Reading a minibinder interface, swap by swap

Our target is a Sulfolobaceae protein containing a dinitrogenase iron-molybdenum cofactor biosynthesis domain. Its site combines a stretch of beta strand, a nearby loop with charged and aromatic side chains, and one face of a helix.

Target sequence: MRIVVTYDKEFNLKPLDEAEIIGLIDEEKKEVEQYENPGIGSKEMTMDAILSLNPDAIVVSKGFLCPGSYMMSYGRIKYIPTEFKTLNDVLNHLEELKKNMKEELEEDMYAEEHMHHRFY

The starting minibinder, 91 residues long: ESREERMRRLLRAFGPNFSRYWVVMIRELSPEERERFLRLVIRNLREKLRRRGLEVTEEEAEEILSQGSENLVKVPIESDEEAEEYKRFLQ

Here is the predicted structure of the unmutated complex.
């Protein structure tokens, strides 16, 4: 499998808009390829760059995606939810994480927090 | 500069300098294989970093490779040939 992880230069996992690096785990080769994130500052531009790598899945935590980046990827890649905070923790626990791989996420995983100002 | 500040600076310099890592589960190696392997990869990392203007100690290079993990290291590789040389070393 080819699995994307997004992180900073210290290998801490980061939301798509904050990630300095797009990592691509290649399980067959037991390698990680690293790419400078051309879409930093934008979750959607980052997802566009991710999809150009043709991955099988992405590792995500709450707040990593937005509705737009989720919609761009839906039906094209799978999602691996995680509470781990570093690339090394993901690599160490990858087989366990893959057991929770999903074709879709619950809304709270990609929704933006907002307040209802009022209703009628 | 504290040791912790230096390690953060080295990691941030290290991160963008290499586009490719081989992930090695070092806990699966025998103690003798692990020692021989780590000695080789530490030496090679120090050389790669020196060519990039970074002087590091053996302890610093080991920390960069492991980042506190007892289970794995991420070994920078710059070609398929280098990757195959490492794999032959572990045989």
């Amino acid at each position: 499998m080819r699995i994307v992880v997004t992180y900073d230069k210290e290998f801490n996992l980061k939301p798509l808009d904050e990630a300095e690096i797009i990592g691509l785990i290649d399980e067959e080769k037991k390698e990680v390829e690293q790419y400078e994130n051309p879409g930093i500052g934008s979750k959607e531009m980052t997802m566009d760059a991710i999809l150009s790598l043709n991955p099988d899945a992405i590792v995500v935590s709450k707040g990593f995606l937005c509705p737009g980046s989720y919609m761009m990827s839906y039906g094209r890649i799978k999602y691996i939810p995680t509470e781990f905070k570093t690339l090394n923790d993901v690599l160490n626990h990858l087989e366990e994480l893959k057991k929770n791989m999903k074709e879709e996420l619950e809304e709270d995983m990609y929704a933006e927090e907002h307040m209802h100002h009022r209703f009628y | 500069e504290s040791r912790e500040e230096r390690m953060r600076r080295l990691l941030r310099a290290f991160g963008p300098n290499f586009s490719r890592y081989w992930v090695v589960m070092i806990r699966e190696l025998s103690p003798e294989e692990r020692e021989r392997f780590l000695r080789l990869v530490i030496r090679n990392l120090r050389e790669k970093l020196r060519r990039r203007g970074l002087e590091v100690t053996e302890e610093e290079a080991e920390e960069i490779l492991s980042q506190g993990s007892e289970n794995l290291v991420k070994v920078p590789i710059e070609s398929d040939e280098e990757a195959e040389e490492y794999k032959r070393f572990l045989q």

All structures here are computed rather than measured, as is every judgment of whether a swap raises, lowers or preserves binding. Each round alters the binder and compares it with the parent sequence, the best design up to that point.

Problem. The binder's Tyr21 and Val23 form backbone hydrogen bonds with target Val32 and Lys30, respectively. Tyr21 also rests against target Gln34, and Val23 against Lys30 and Leu91. Can Y21F+V23R be regarded as beneficial for engaging the target?

Solution. No, it is predicted to be very detrimental, and no reliable bound arrangement emerges. A long, charged arginine may suit the surface at target Leu91 poorly, but the missing tyrosine hydroxyl could also matter.

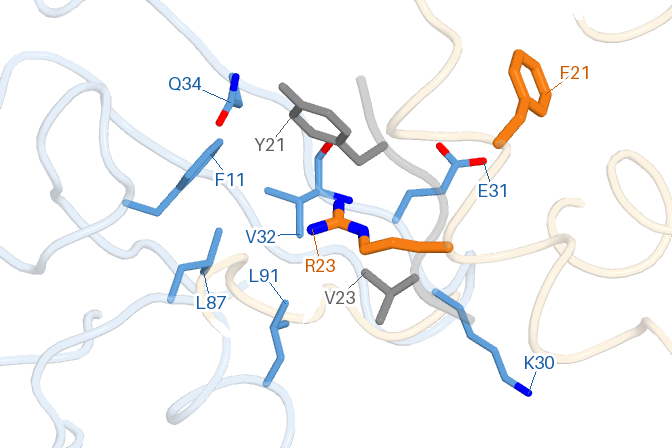
Y21F+V23R overlaid on the parent's pose near target Lys30, Val32, Gln34 and Leu91, with old side chains gray, new ones orange and target residues blue. Here and below, any dashes link polar atoms that lie close in one sampled model; a bond that most other predictions lack is treated as absent in the text.

Problem. Binder Arg8 lies against target Glu10, and binder Arg20 forms a salt bridge with target Glu31. Does R8L+R20F strengthen binding?

Solution. No, predicted binding gets much weaker, and the binder cannot be placed with confidence. Removing positive charges beside glutamates is one possible cause, and putting a rigid ring at position 20 is another.

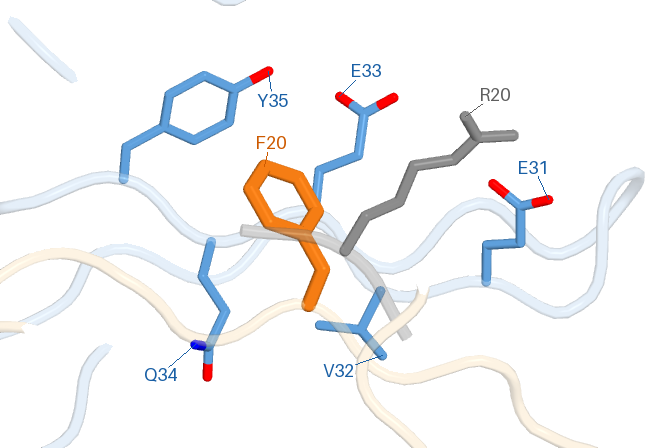
R20F overlaid on the parent's pose, along target Glu31 to Tyr35.

Problem. Now only binder Arg20, the partner of target Glu31, changes. Would you estimate that R20Y improves, impairs or maintains binding?

Solution. It is predicted to impair binding severely. There are no trustworthy contacts to inspect, so we cannot simply blame the salt bridge. An aromatic ring may fit this strand position badly.

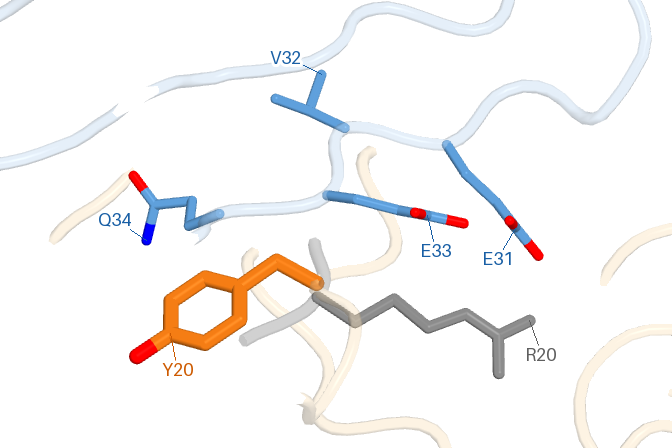
R20Y beside target Glu31, Val32 and Glu33.

Problem. Binder Arg8 touches target Glu10, while binder Leu72 meets Leu91 and Asn92 on the target helix. Is R8E+L72Y an upgrade or a downgrade?

Solution. A large predicted downgrade, with no convincing complex. The new glutamate may repel target Glu10, or the tyrosine may crowd the helix. This round cannot separate the two.

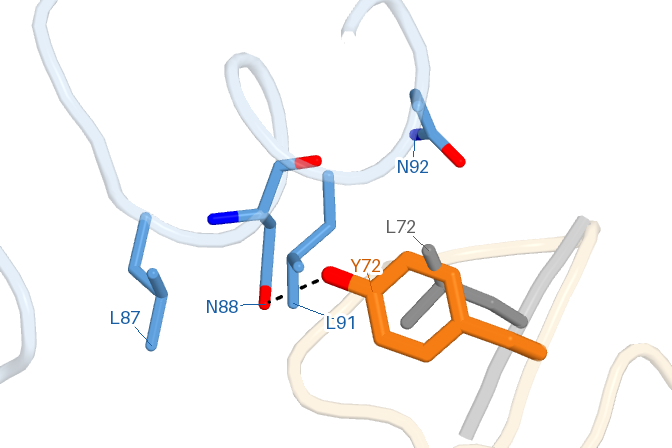
L72Y near target Asn88, Leu91 and Asn92.

Problem. Binder Val23 contacts target Lys30 and Leu91. Lys74, on the binder's second strand, touches target Phe11, Leu87 and Leu91 and hydrogen-bonds to Asn88. Can V23Q+K74A be regarded as beneficial?

Solution. No, it is computed to be detrimental. Gln23 keeps the backbone pairing and also reaches target Val32, but Ala74 makes no lasting contact. Binder Ser66 loses its bond to target Asn88, and binder Leu11 replaces Phe14 against target Phe11. Alanine may be too small, or glutamine too polar, for this largely hydrophobic patch.

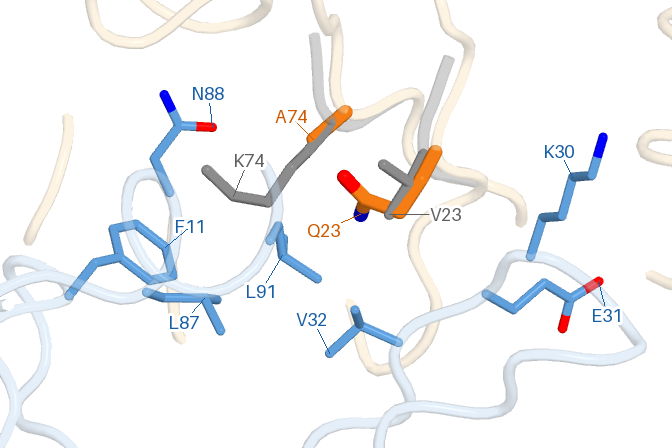
V23Q+K74A among target Phe11, Lys30, Val32, Leu87 and Leu91.

Problem. Trp22, on the binder's first strand, leans on target Lys30. Does W22D strengthen binding?

Solution. No, modelled binding gets far weaker, and the binder's placement becomes uncertain. An opposite charge looks attractive beside lysine, but lysine also has a long hydrocarbon stem, which a broad ring probably covers much better than a short aspartate.

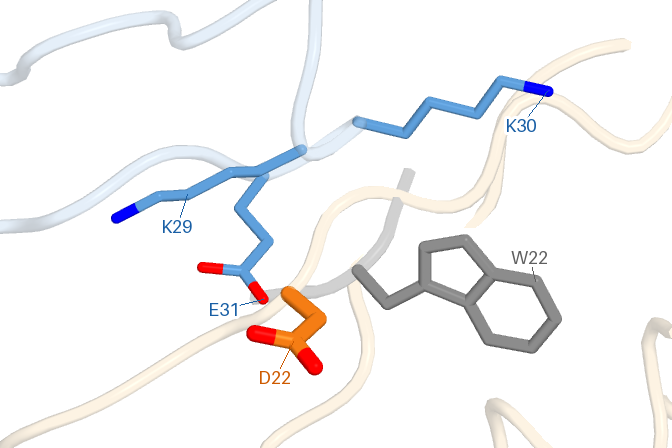
W22D beside target Lys29, Lys30 and Glu31.

Problem. Binder Arg8 rests on target Glu10, and Asn71, in a binder loop, only grazes target Asn92. Would you expect R8K+N71Y to improve, impair or maintain binding?

Solution. The prediction is a severe impairment, without a dependable bound structure. Charge is conserved, so the cause may be the loss of arginine's particular shape or the added bulk in the loop.

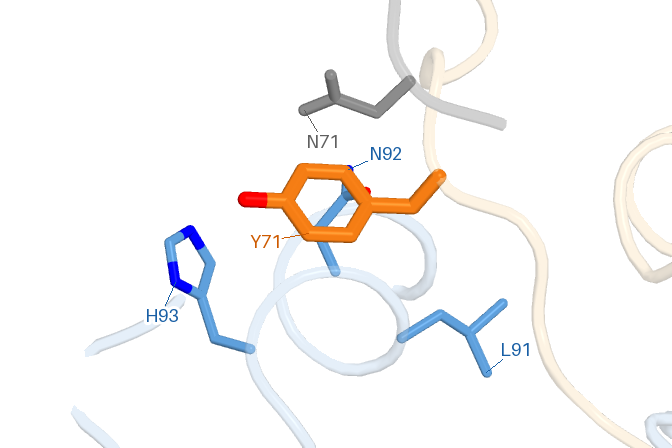
N71Y overlaid on the parent's pose, near target Leu91, Asn92 and His93.

Problem. Pro31, in the binder's second helix, has no consistent target contact, whereas binder Leu72 sits against target Leu91 and Asn92. Is P31G+L72S an upgrade or a downgrade?

Solution. A predicted downgrade. Ser72 hydrogen-bonds to target Asn92 but gives up leucine's packing, and binder Val23 no longer packs against target Lys30. The polar bond may not repay the lost nonpolar contact, although glycine could also loosen the binder's helix.

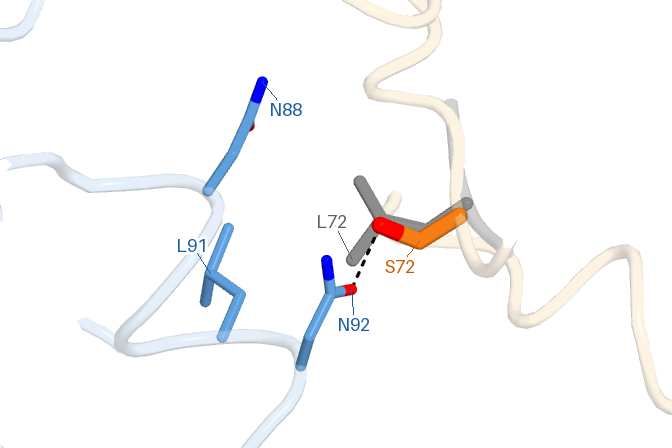
L72S with target Asn88, Leu91 and Asn92.

Problem. Binder Val23 pairs with target Lys30 and touches Leu91, while the binder's loop residue Gln67 meets target Phe11. Can V23E+Q67F be regarded as beneficial?

Solution. No, it is predicted to be highly detrimental, leaving no credible docking. Arginine, glutamine and glutamate at position 23 all appear in poorer variants. That suggests a nonpolar preference, though each comes with a second swap.

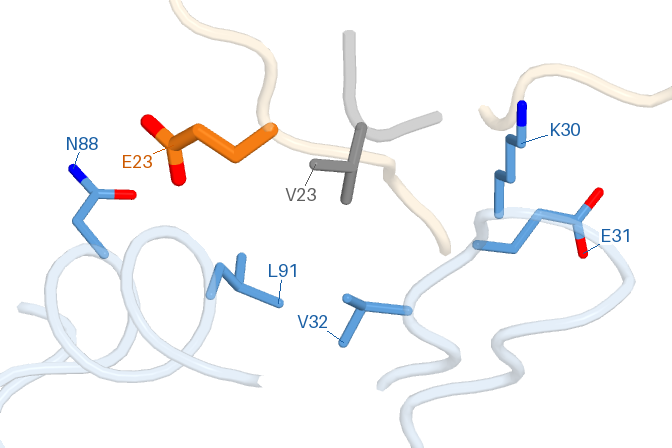
V23E near target Lys30, Glu31, Val32 and Leu91.

Problem. Binder Asn71 brushes target Asn92. Binder Lys74 lies among target Phe11, Leu87 and Leu91 and bonds to Asn88. Does N71D+K74L strengthen binding?

Solution. Yes, it strengthens predicted binding, and both swaps enter the parent sequence. Asp71 still only brushes target Asn92, and Leu74 just reaches target Leu87 and Leu91. However, binder Val23 gains contact with target Glu31, and binder Leu72 with target Asn88. Removing a charge from hydrophobic surroundings may let these neighbors settle, but neither swap is tested alone.

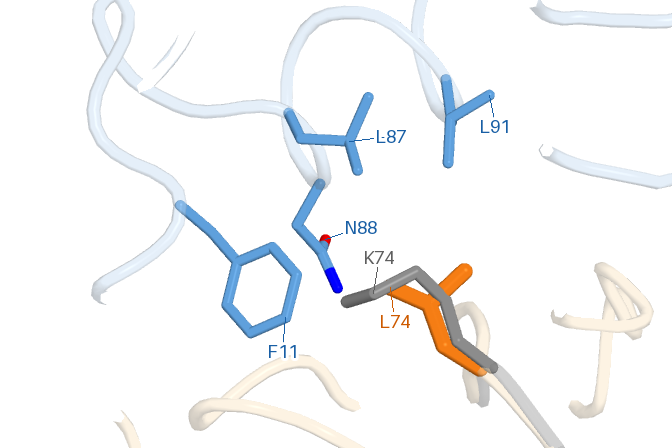
K74L among target Phe11, Leu87, Asn88 and Leu91.

Problem. Binder Leu74 makes only glancing contact with target Leu87 and Leu91. Would you estimate that L74F improves, impairs or maintains binding?

Solution. It greatly impairs computed binding. Phe74 does press on target Leu87, Asn88 and Leu91, but binder Val23 loses its packing with target Lys30 and Glu31, and binder Arg12 its salt bridge to target Glu10. The ring probably acts as a wedge, gaining local contact at the expense of the wider interface.

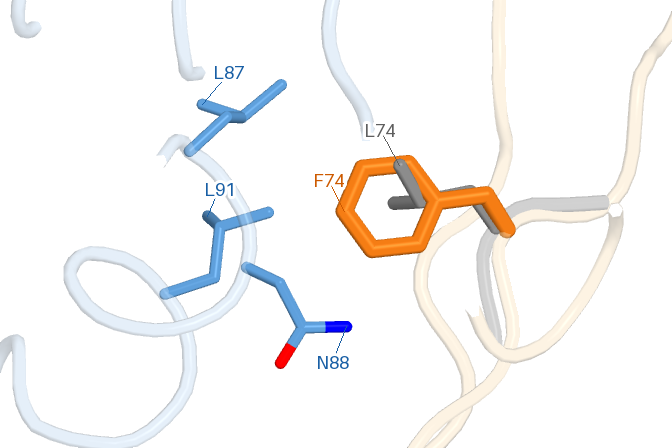
L74F beside target Leu87, Asn88 and Leu91.

Problem. In the binder's loops, Phe18 bonds through its backbone to target Gln34, and Gln67 touches target Phe11. Is F18A+Q67M an upgrade or a downgrade?

Solution. A steep predicted downgrade. Ala18 keeps the backbone bond, and Met67 touches target Phe11 and Asn88. Binder Tyr21 and Ser69 even gain contacts, although binder Arg12 loses its salt bridge to target Glu10. These changes do not readily explain so large a decline.

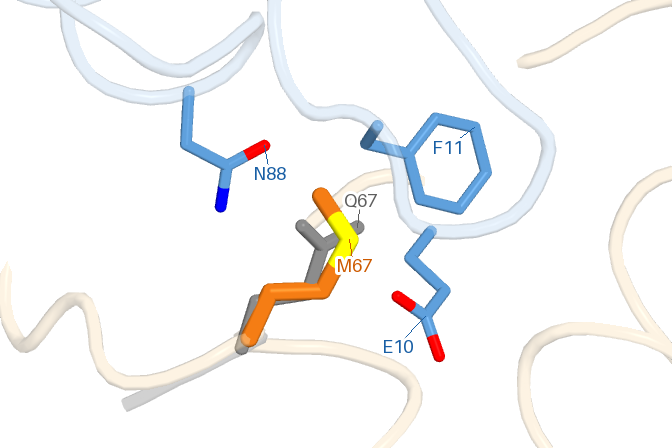
Q67M near target Glu10, Phe11 and Asn88.

Problem. Gly15, in the binder's first helix, offers a backbone hydrogen bond to target Gln34. Can G15A be regarded as beneficial?

Solution. Yes, it is predicted to be beneficial, and it joins the parent sequence. Ala15 keeps that bond and nestles against target Lys9 and Phe11. Binder Tyr21 gains a hydrogen bond to target Gln34, while binder Pro16 eases away from target Lys9. The methyl group probably fills a small gap and may also steady the helix.

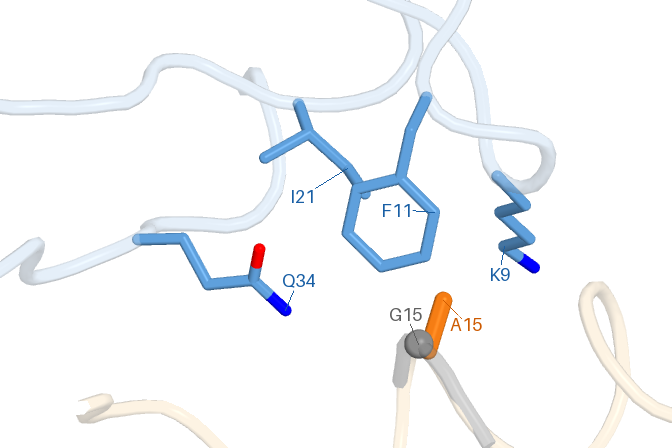
G15A with target Lys9, Phe11, Ile21 and Gln34.

Problem. Binder Arg12 forms salt bridges with target Glu10 and Glu20, yet sits against the similarly charged Lys9. Ser69, in a binder loop, hydrogen-bonds to target Asn92. Does R12D+S69H strengthen binding?

Solution. No, predicted binding gets much weaker. Asp12 touches target Lys9 but loses the bridges, and binder Ala15 parts from target Phe11. His69 contacts target Asn88 and Asn92 and bonds to Asp89, while binder Arg8 now bridges to target Glu10. These gains plausibly cannot offset placing an acid near the target's glutamates, though histidine may share the blame.

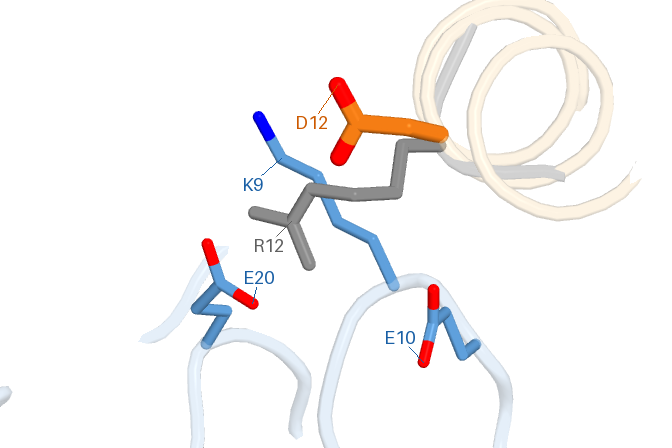
R12D beside target Lys9, Glu10 and Glu20.

Problem. Pro16, at the end of the binder's first helix, scarcely reaches target Lys9, and binder Asp71 skims target Asn92. Would you expect P16R+D71N to improve, impair or maintain binding?

Solution. It improves modelled binding, and both swaps are carried forward. Arg16 has no persistent target contact, and the restored Asn71 remains peripheral. Binder Tyr21 now meets target Phe11, and the charge of binder Arg12 no longer crowds that of target Lys9. Replacing proline may relax the helix, but its contribution is not isolated.

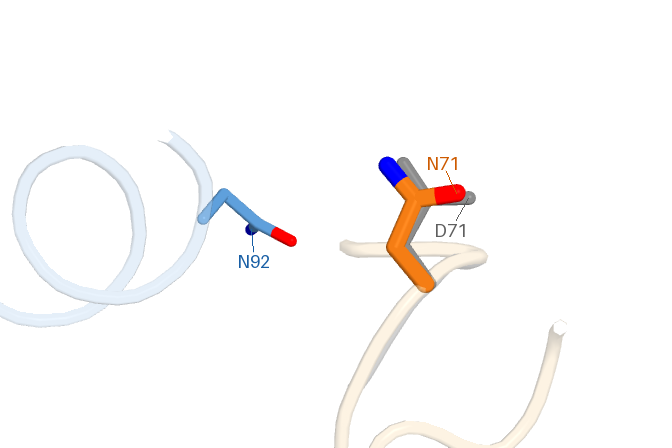
D71N beside target Asn92.

Problem. Binder Arg20 still forms its salt bridge with target Glu31. Is R20I an upgrade or a downgrade?

Solution. Neither; it is predicted to be a sideways move, so the parent sequence stays. Ile20 lies against target Glu31 and Glu33, while binder Ile77 loses touch with Glu31. The bridge thus appears dispensable in this parent. Branched isoleucine may suit the position better than the aromatic rings, though those are tested in a different parent.

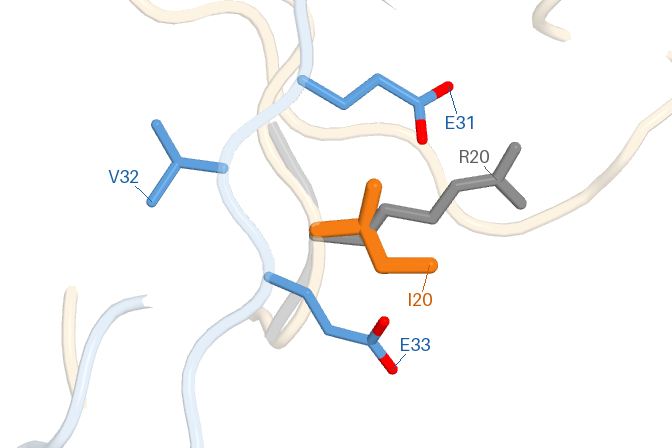
R20I along target Glu31, Val32 and Glu33.

Problem. Binder Ala15 contacts target Lys9 and Phe11 and bonds to Gln34, while binder Leu74 lightly touches target Leu87 and Leu91. Can A15M+L74I be regarded as beneficial?

Solution. No, it is computed to be detrimental. Met15 spreads across target Tyr7, Lys9, Phe11 and Gln34, and Ile74 meets Phe11. But binder positions 15 and 18 lose their backbone bonds to target Gln34, and binder Tyr21 trades packing against target Phe11 for Val32. Methionine probably overfills the gap, although isoleucine may contribute.

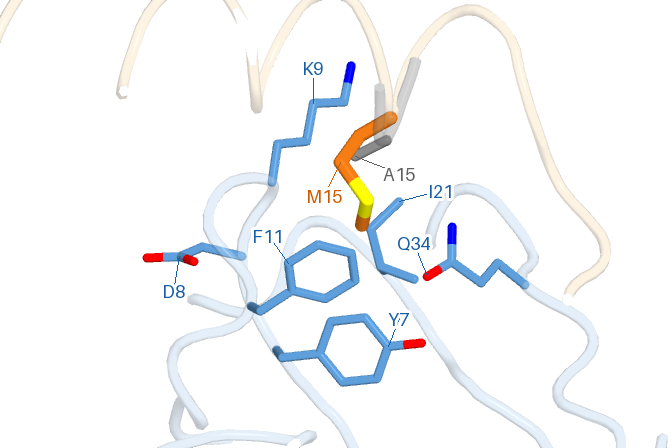
A15M among target Tyr7, Lys9, Phe11 and Gln34.

Problem. Binder Trp22 lays its ring against target Lys30. Does W22Y strengthen binding?

Solution. No, predicted binding stays about the same, and the parent sequence keeps tryptophan. Tyr22 preserves the contact with target Lys30. Binder Ser69 shifts its hydrogen bond from target Asn92 to Asn88, and binder Arg20 and Asn71 gain packing against target Glu33 and Asn92, respectively. Set beside W22D, this suggests that either ring supplies a surface that aspartate lacks.

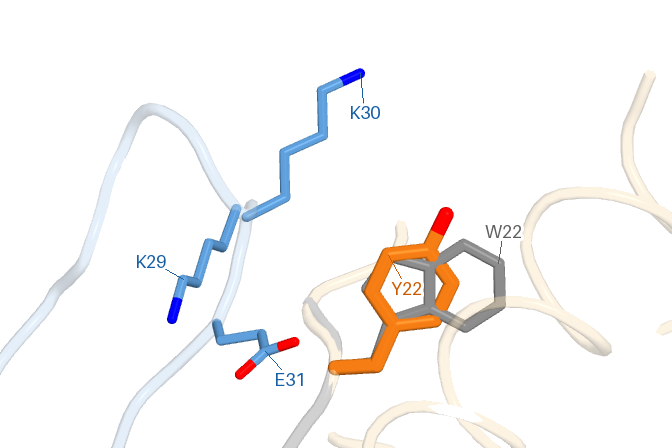
W22Y with target Lys29, Lys30 and Glu31.

The best design overall comes from round 15 and differs from the start by G15A+P16R+K74L, position 71 having returned to asparagine. It is predicted to bind far better than the start, with a confidently modelled interface.

Its sequence: ESREERMRRLLRAFARNFSRYWVVMIRELSPEERERFLRLVIRNLREKLRRRGLEVTEEEAEEILSQGSENLVLVPIESDEEAEEYKRFLQ

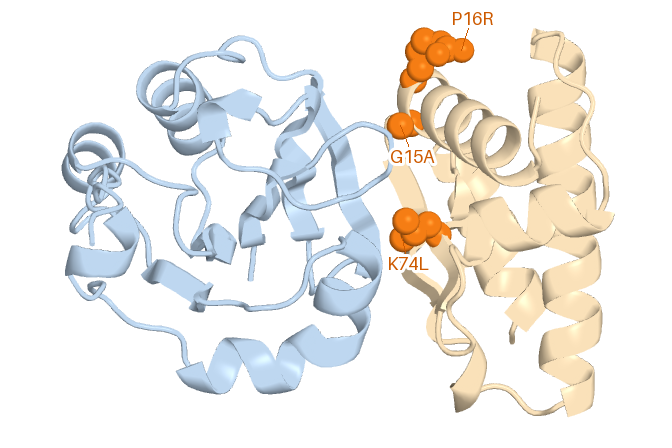
The whole final complex, with the target pale blue, the binder pale orange and side chains that differ from the start as orange spheres.

So what does this target want from a binder? The predictions favor backbone pairing of binder Ser19, Tyr21 and Val23 with target Gln34, Val32 and Lys30. Along that stretch, they favor an aromatic ring at 22 and, less certainly, tyrosine at 21 and a compact nonpolar residue at 23. Position 20 accepts arginine or isoleucine.

On the binder's first helix, they favor alanine at 15, against target Lys9 and Phe11. Paired swaps also point toward arginine at 12 for target Glu10 and Glu20, arginine over proline at 16, and leucines at 72 and 74 facing the target helix.

The predictions argue against aromatic rings at binder positions 20 and 74 and aspartate at 22, and probably against an acid at 12, a long side chain at 15 or a polar one at 23. Every variant replacing binder Arg8 also fares badly, though never with that swap alone. Overall, they favor side chains that fit the available space while leaving the surrounding contacts intact.